A nanobody against an RNA-binding S4 domain-containing protein

The surface covered by this nanobody, on an RNA-binding S4 domain-containing protein from Synechococcales, comprises one side of a helix, part of a strand and neighbouring loops. It mixes charged glutamates and arginines with leucine, alanine, valine and threonine.

Target sequence: MAVRFELRPVAELALPAPRPQRDLHTVEASQRLDAVASAGFGLSRNRMATLIREGAVRINWKVVTSPSRELAVGERVQLEGRGELRVEGVSETKRGCWRIHLIRS

Starting nanobody: QVQLQESGGGLVQAGGSLRLSCAASGTISKIFSMGWYRQAPGKEREFVAAIFGSGITLYADSVKGRFTISRDNAKNTVYLQMNSLKPEDTAVYYCAVVARLRGERGPQEYWGQGTQVTVSS

Backbone model:
């Protein structure tokens, strides 16, 4: 019966007050959601995985419950109550890890 | 199908309390989380609180210490105890449930129709 529907409301014209944004850089062994979101939101890997499995996390506003879901450039990760990460860049390091650039807001 | 039955809204003076309830029913195979969002006139919908299967709770900073979320798993019902209410808490409060229905591959987010909370000064 209920449907999530999100359009820009008319009141957005009063919105030049930006949300604070921070650049974050992390190096992870993988692009897994649990690893990247743990670093981006500042939670332990295990706590992040629990929250993912229990439906607290969305990728591009759609619920994702798999901690192993790999993130790609351009995806946005929402954690209820804690805001959003946007994946700005991903590159492989010489040691086979991944350097990941996030914008937290 | 999921139906979310919200109740407990109303008018209260500043400093007062209200308790919201939301009962989920339908062809649900698993509830992952239950929670509350709110929307005041002219503002975006905002997160209030959520409770998860592990017992983890999350609260918006603006309500920490004043609101308490809880659930009755036997009744698939989530409650929001709202104490020390302020005029800025005035909003329509929406129940939100992340659940997987029978026959679905994965969970989805479902929303109630909302209940009005008005806090007068």
């Amino acid at each position: 019966m209920a449907v999530r529907f999100e359009l820009r409301p008319v009141a957005e014209l009063a919105l030049p007050a930006p949300r604070p944004q921070r650049d974050l850089h992390t190096v992870e062994a993988s692009q897994r959601l649990d690893a990247v979101a743990s670093a981006g939101f500042g939670l332990s890997r295990n706590r992040m995985a629990t929250l993912i499995r229990e439906g607290a996390v969305r990728i591009n506003w759609k619920v994702v419950t798999s901690p192993s879901r790999e993130l790609a450039v351009g995806e946005r990760v929402q954690l209820e109550g804690r805001g959003e990460l946007r994946v700005e860049g991903v590159s492989e390091t010489k040691r086979g890890c991944w350097r990941i650039h996030l914008i937290r807001s | 199908q999921v139906q979310l039955q919200e109740s407990g809204g109303g008018l209260v003076q500043a400093g007062g309390s209200l308790r919201l309830s939301c009962a989920a029913s339908g062809t649900i195979s698993k509830i992952f989380s239950m929670g509350w969002y709110r929307q005041a006139p002219g503002k975006e919908r905002e997160f209030v609180a959520a409770i998860f299967g592990s017992g983890i709770t999350l609260y918006a900073d603006s309500v920490k210490g004043r609101f308490t979320i809880s659930r009755d798993n036997a009744k698939n019902t989530v409650y929001l105890q709202m104490n020390s209410l302020k005029p800025e808490d005035t909003a329509v409060y929406y129940c939100a449930v992340v659940a997987r229905l029978r026959g679905e591959r994965g969970p989805q987010e479902y929303w109630g129709q909302g209940t009005q909370v008005t806090v007068s000064s």

All structures and outcomes here are computed, so statements about binding describe predicted interface quality, untested by experiment. Residues are numbered sequentially along each chain, without an antibody numbering scheme.

At the start, the binder's CDR2 meets the helix: Phe52 lies against target Leu51, Glu54 and Ala56, while Ser54 hydrogen-bonds to target Glu54. In CDR1, Phe32 rests on target Glu54 and Thr65. Framework residues Tyr37 and Phe47 cover target Glu80, and in CDR3, Val98 meets target Val63 and Glu109 pairs with target Arg58. This design is the first lead, and each mutant is made from the current lead and compared with it.

1. S54L with L58Y pushes predicted binding sharply downward. In the lead, binder Ser54 hydrogen-bonds to target Glu54 through both backbone and side chain, and binder Leu58 grazes target Glu80. The mutant has no reliable pose. Loss of the serine hydroxyl is a plausible cause, but the two mutations cannot be separated.

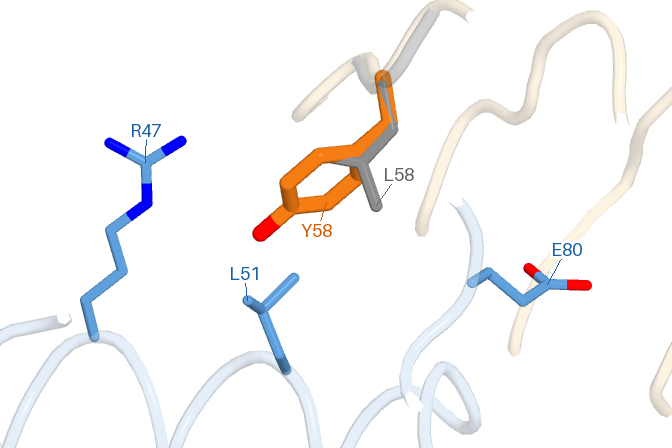
L58Y, overlaid on the lead's pose near target Arg47, Leu51 and Glu80, with the old side chain gray, the new one orange and target residues blue. The close-ups each come from a single predicted structure, whose polar contacts are dashed; a bond that most other predictions lack is treated as absent in the text.

2. If S54E is introduced, the computed verdict for binding is severe impairment. The mutant cannot be placed with confidence. A small hydrogen-bond donor gives way to a longer carboxylate beside target Glu54, so charge repulsion and crowding may both contribute.

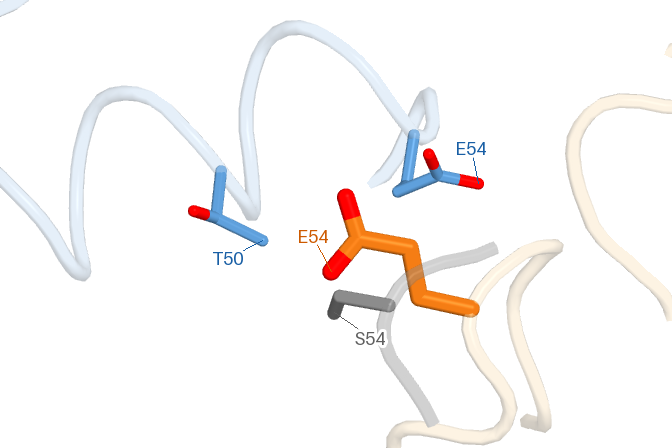
Binder mutation S54E beside target Thr50 and Glu54.

3. The bottom line on F32Y with E109L is improved predicted binding, and this mutant becomes the current lead. Binder Tyr32 keeps the contacts of phenylalanine with target Glu54 and Thr65. Binder Leu109 gives up the salt bridge to target Arg58 and only brushes that residue and Val63, but the change also removes a negative charge near target Glu80. That relief may outweigh the lost ion pair, although neither mutation is tested alone.

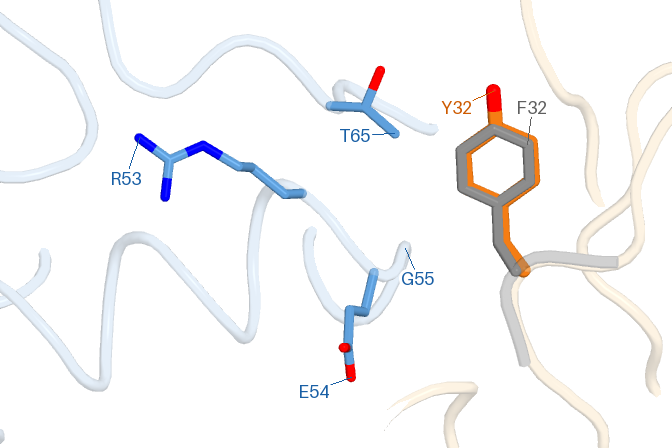
F32Y with target Arg53, Glu54, Gly55 and Thr65.

4. With S29E and A99L, the binder is predicted to rank above the current lead, and both mutations are carried forward. Neither position, in CDR1 and CDR3 respectively, touches the target steadily before or after. The contacts do not explain the gain.

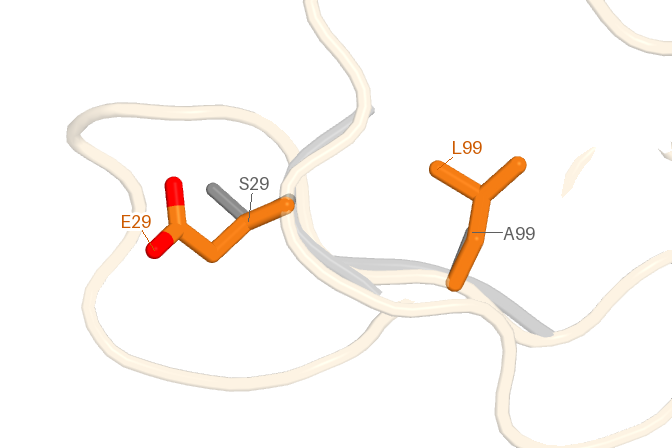
S29E and A99L, with no target residue close enough to be drawn.

5. Taken together, F52I and L109G appear to strongly disfavor modelled binding. In the lead, Phe52 rests on target Glu54 and Ala56, and Leu109 skims target Arg58 and Val63; the mutant has no dependable pose. Isoleucine branches next to the backbone and may fit poorly, while glycine may loosen CDR3.

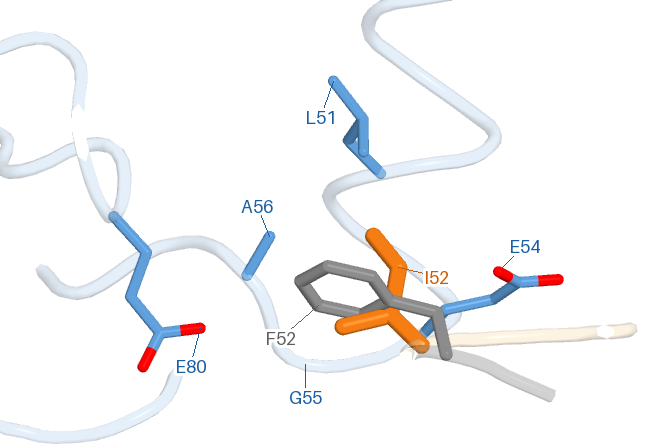
F52I, overlaid on the lead's pose, with target Leu51, Glu54, Ala56 and Glu80.

6. Q108D pushes predicted binding far downward. Binder residue 108 makes only glancing contact with target Val63 as either glutamine or aspartate, so the contacts leave the loss unexplained. The added charge or a changed loop preference could be responsible.

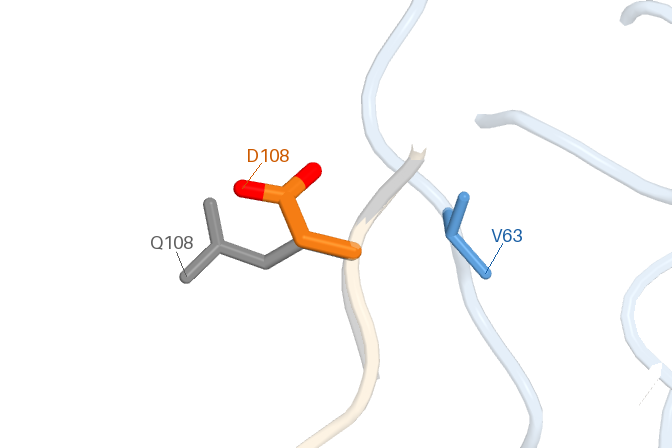
Q108D beside target Val63.

7. If F52L is introduced, the predicted verdict is improvement, and the mutant takes over as the current lead. Binder Leu52 lies on target Glu54 and Ala56, as the ring did. Elsewhere, binder Tyr37 gains packing against target Glu80, while binder Tyr32 and Ile56 lose theirs against target Glu54 and Leu51, respectively. An aromatic ring is evidently dispensable here, and the smaller hydrophobe may let the framework settle closer to the target.

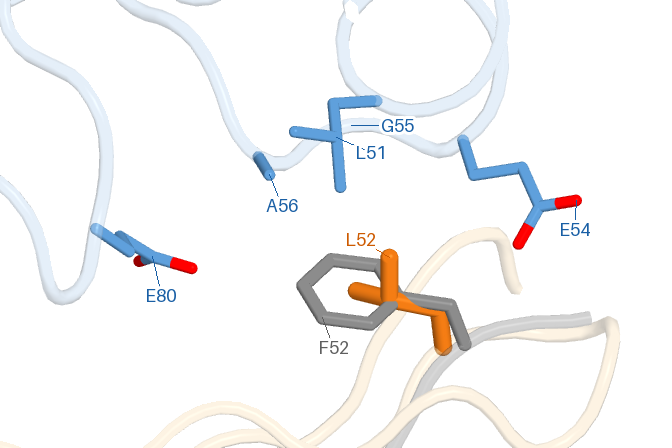
F52L among target Leu51, Glu54, Gly55, Ala56 and Glu80.

8. The bottom line on A50V with L109I is essentially unaffected predicted binding, so neither is kept. Binder residue 50 still grazes target Glu80, and residue 109 still grazes target Arg58 and Val63. Binder Tyr37 and Leu58 lose their packing on target Glu80 at no evident net cost.

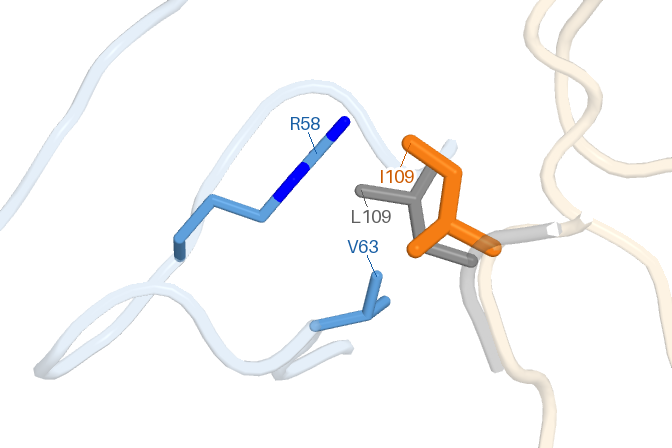
L109I beside target Arg58 and Val63.

9. With P107A, the binder is expected to rank alongside the current lead, which stays in place. Binder Pro107 sits against target Thr65, whereas alanine only brushes Thr65 and Val63. The proline's packing therefore seems to contribute little.

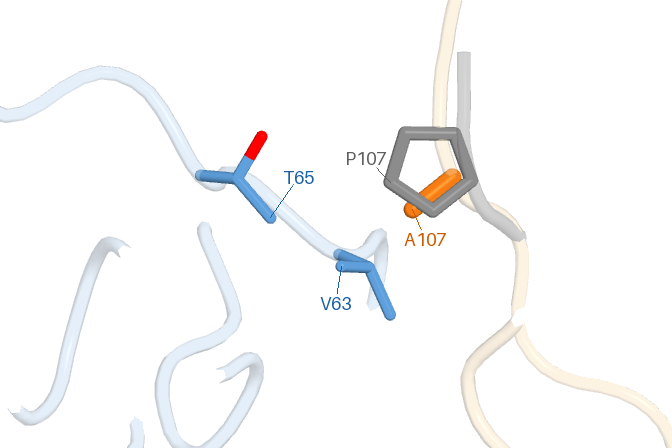
P107A beside target Val63 and Thr65.

10. Taken together, Y32R and G53Y appear neutral for predicted binding and are not adopted. Binder Arg32 trades the tyrosine's contact with target Thr65 for a hydrogen bond to the backbone of target Arg53 and packing on Glu54. Binder Tyr53 also leans on that glutamate, which glycine scarcely reached. The cost of ordering and desolvating these side chains may cancel their new contacts.

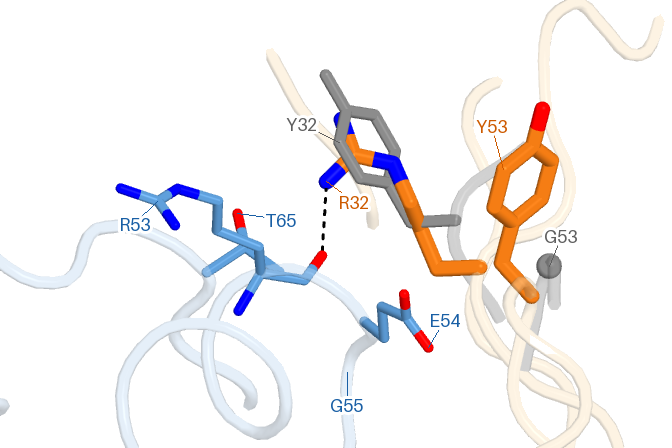
Binder mutations Y32R and G53Y with target Arg53, Glu54, Gly55 and Thr65.

11. G106E with P107A moves predicted binding essentially nowhere, and the lead stands. Binder residue 106 has no steady target contact in either form. Ala107 again loosens the contact with target Thr65, while binder Tyr32 regains packing on target Glu54. This stretch of CDR3 seems to tolerate both changes.

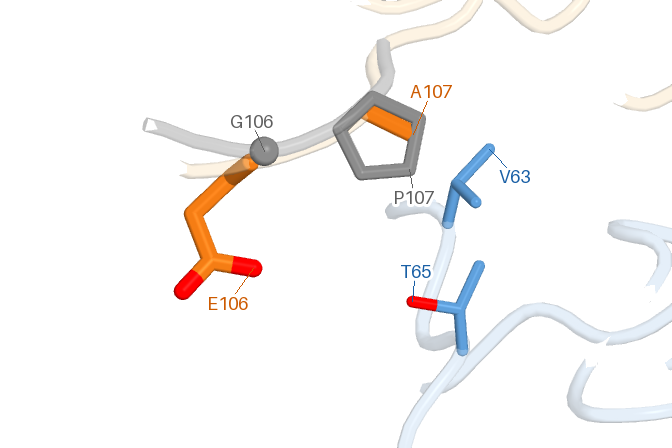
P107A and G106E with target Val63 and Thr65.

12. If A50G and L58F are introduced, the computed verdict is heavy impairment. In the lead, binder Leu58 spans target Leu51 and Glu80, and Ala50 lightly touches the same glutamate. No trustworthy pose emerges for the mutant. Both aromatic replacements of Leu58 accompany large losses, which suggests limited room, but each comes with a second mutation.

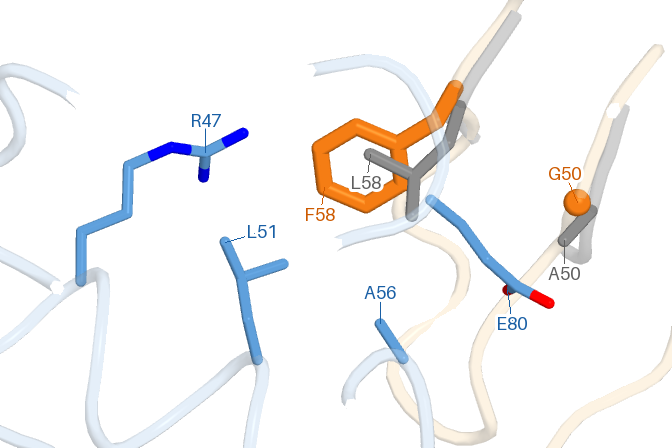
L58F and A50G, overlaid on the lead's pose, with target Arg47, Leu51, Ala56 and Glu80.

13. The bottom line on L52V with I56L is much poorer predicted binding. The lead's Leu52 covers target Glu54 and Ala56, and its Ile56 skims target Arg47, Thr50, Leu51 and Glu54; the mutant's placement is uncertain. Valine, like isoleucine, is beta-branched, a shape that may not suit position 52, although I56L could share the blame.

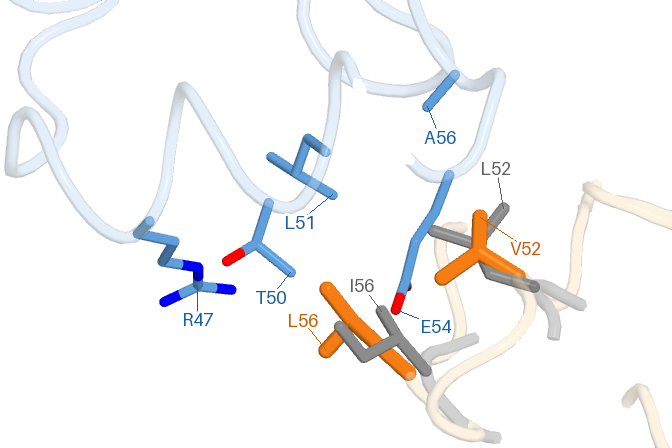
L52V and I56L with target Arg47, Thr50, Leu51, Glu54 and Ala56.

14. With G53N and S54L, the binder is predicted to rank far below the current lead. Binder Asn53 and Leu54 both make backbone hydrogen bonds to target Glu54, and the leucine packs against it, but the serine's side-chain bond is gone. The pose shifts, and binder Tyr37 loses packing on target Glu80. Nonpolar contact seems a poor substitute for a hydroxyl beside this carboxylate, though G53N may also matter.

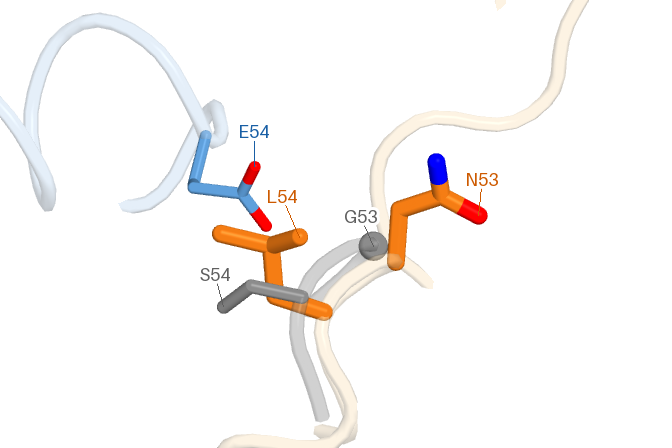
Binder mutations S54L and G53N beside target Glu54.

15. Taken together, L52K and P107Y appear to weigh heavily against modelled binding. The lead's Leu52 packs against target Glu54 and Ala56, and its Pro107 against Thr65, but the mutant finds no convincing pose. Despite the nearby glutamate, lysine may bury a charge at a site suited to a hydrophobe, and tyrosine may be too bulky where alanine is tolerated.

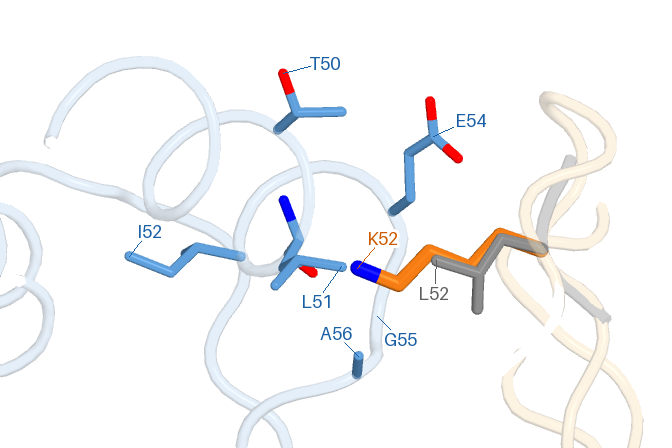
Binder mutation L52K, overlaid on the lead's pose, with target Thr50, Leu51, Ile52, Glu54, Gly55 and Ala56.

16. Y32F with S54N pushes predicted binding steeply downward. In the lead, Tyr32 rests on target Thr65 and Ser54 bonds to target Glu54; the mutant cannot be reliably positioned. Because Phe32 is compatible with the starting interface, S54N is the likelier cause. Even a polar replacement may lack the reach and geometry that suit this site.

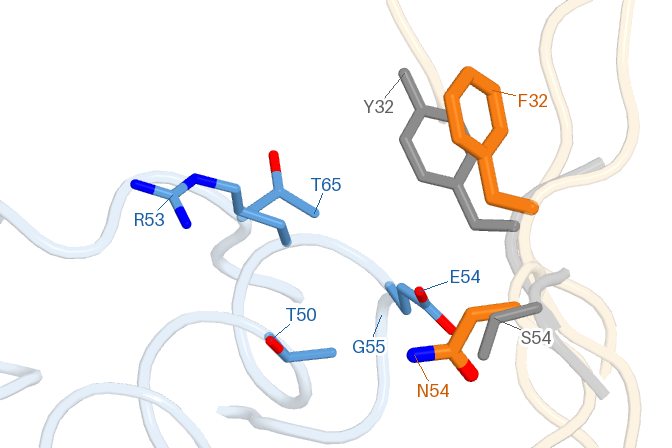
Binder mutations Y32F and S54N with target Thr50, Arg53, Glu54, Gly55 and Thr65.

The best design overall is mutant 7, which carries S29E, F32Y, F52L, A99L and E109L. Its predicted interface is confident and ranks far above the starting one.

Final nanobody: QVQLQESGGGLVQAGGSLRLSCAASGTIEKIYSMGWYRQAPGKEREFVAAILGSGITLYADSVKGRFTISRDNAKNTVYLQMNSLKPEDTAVYYCAVVLRLRGERGPQLYWGQGTQVTVSS

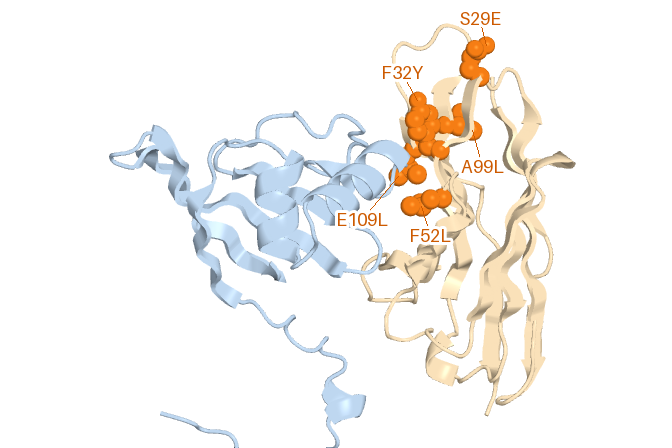
The final complex, with the target pale blue, the binder pale orange and side chains that differ from the start as orange spheres.

The predictions favor a binder built around two target glutamates. Target Glu54 takes hydrogen bonds from binder Ser54 and, with Ala56, a hydrophobic cover from binder position 52, where leucine outperforms phenylalanine. Target Glu80 takes a hydrogen bond from binder Tyr37 and packing from Phe47 and Leu58, the last also reaching target Leu51. Binder Val98 on target Val63, and Tyr32 and Pro107 on target Thr65, complete the interface, with some latitude at positions 32 and 107. Leucine or isoleucine suits binder position 109, and the Glu29 and Leu99 pair is favored without steady contact.

The predictions argue against replacing binder Ser54, since every mutant that does so fares far worse, and against aspartate at position 108. On the weaker evidence of paired mutations, they also discourage beta-branched residues or lysine at position 52 and aromatic rings at position 58.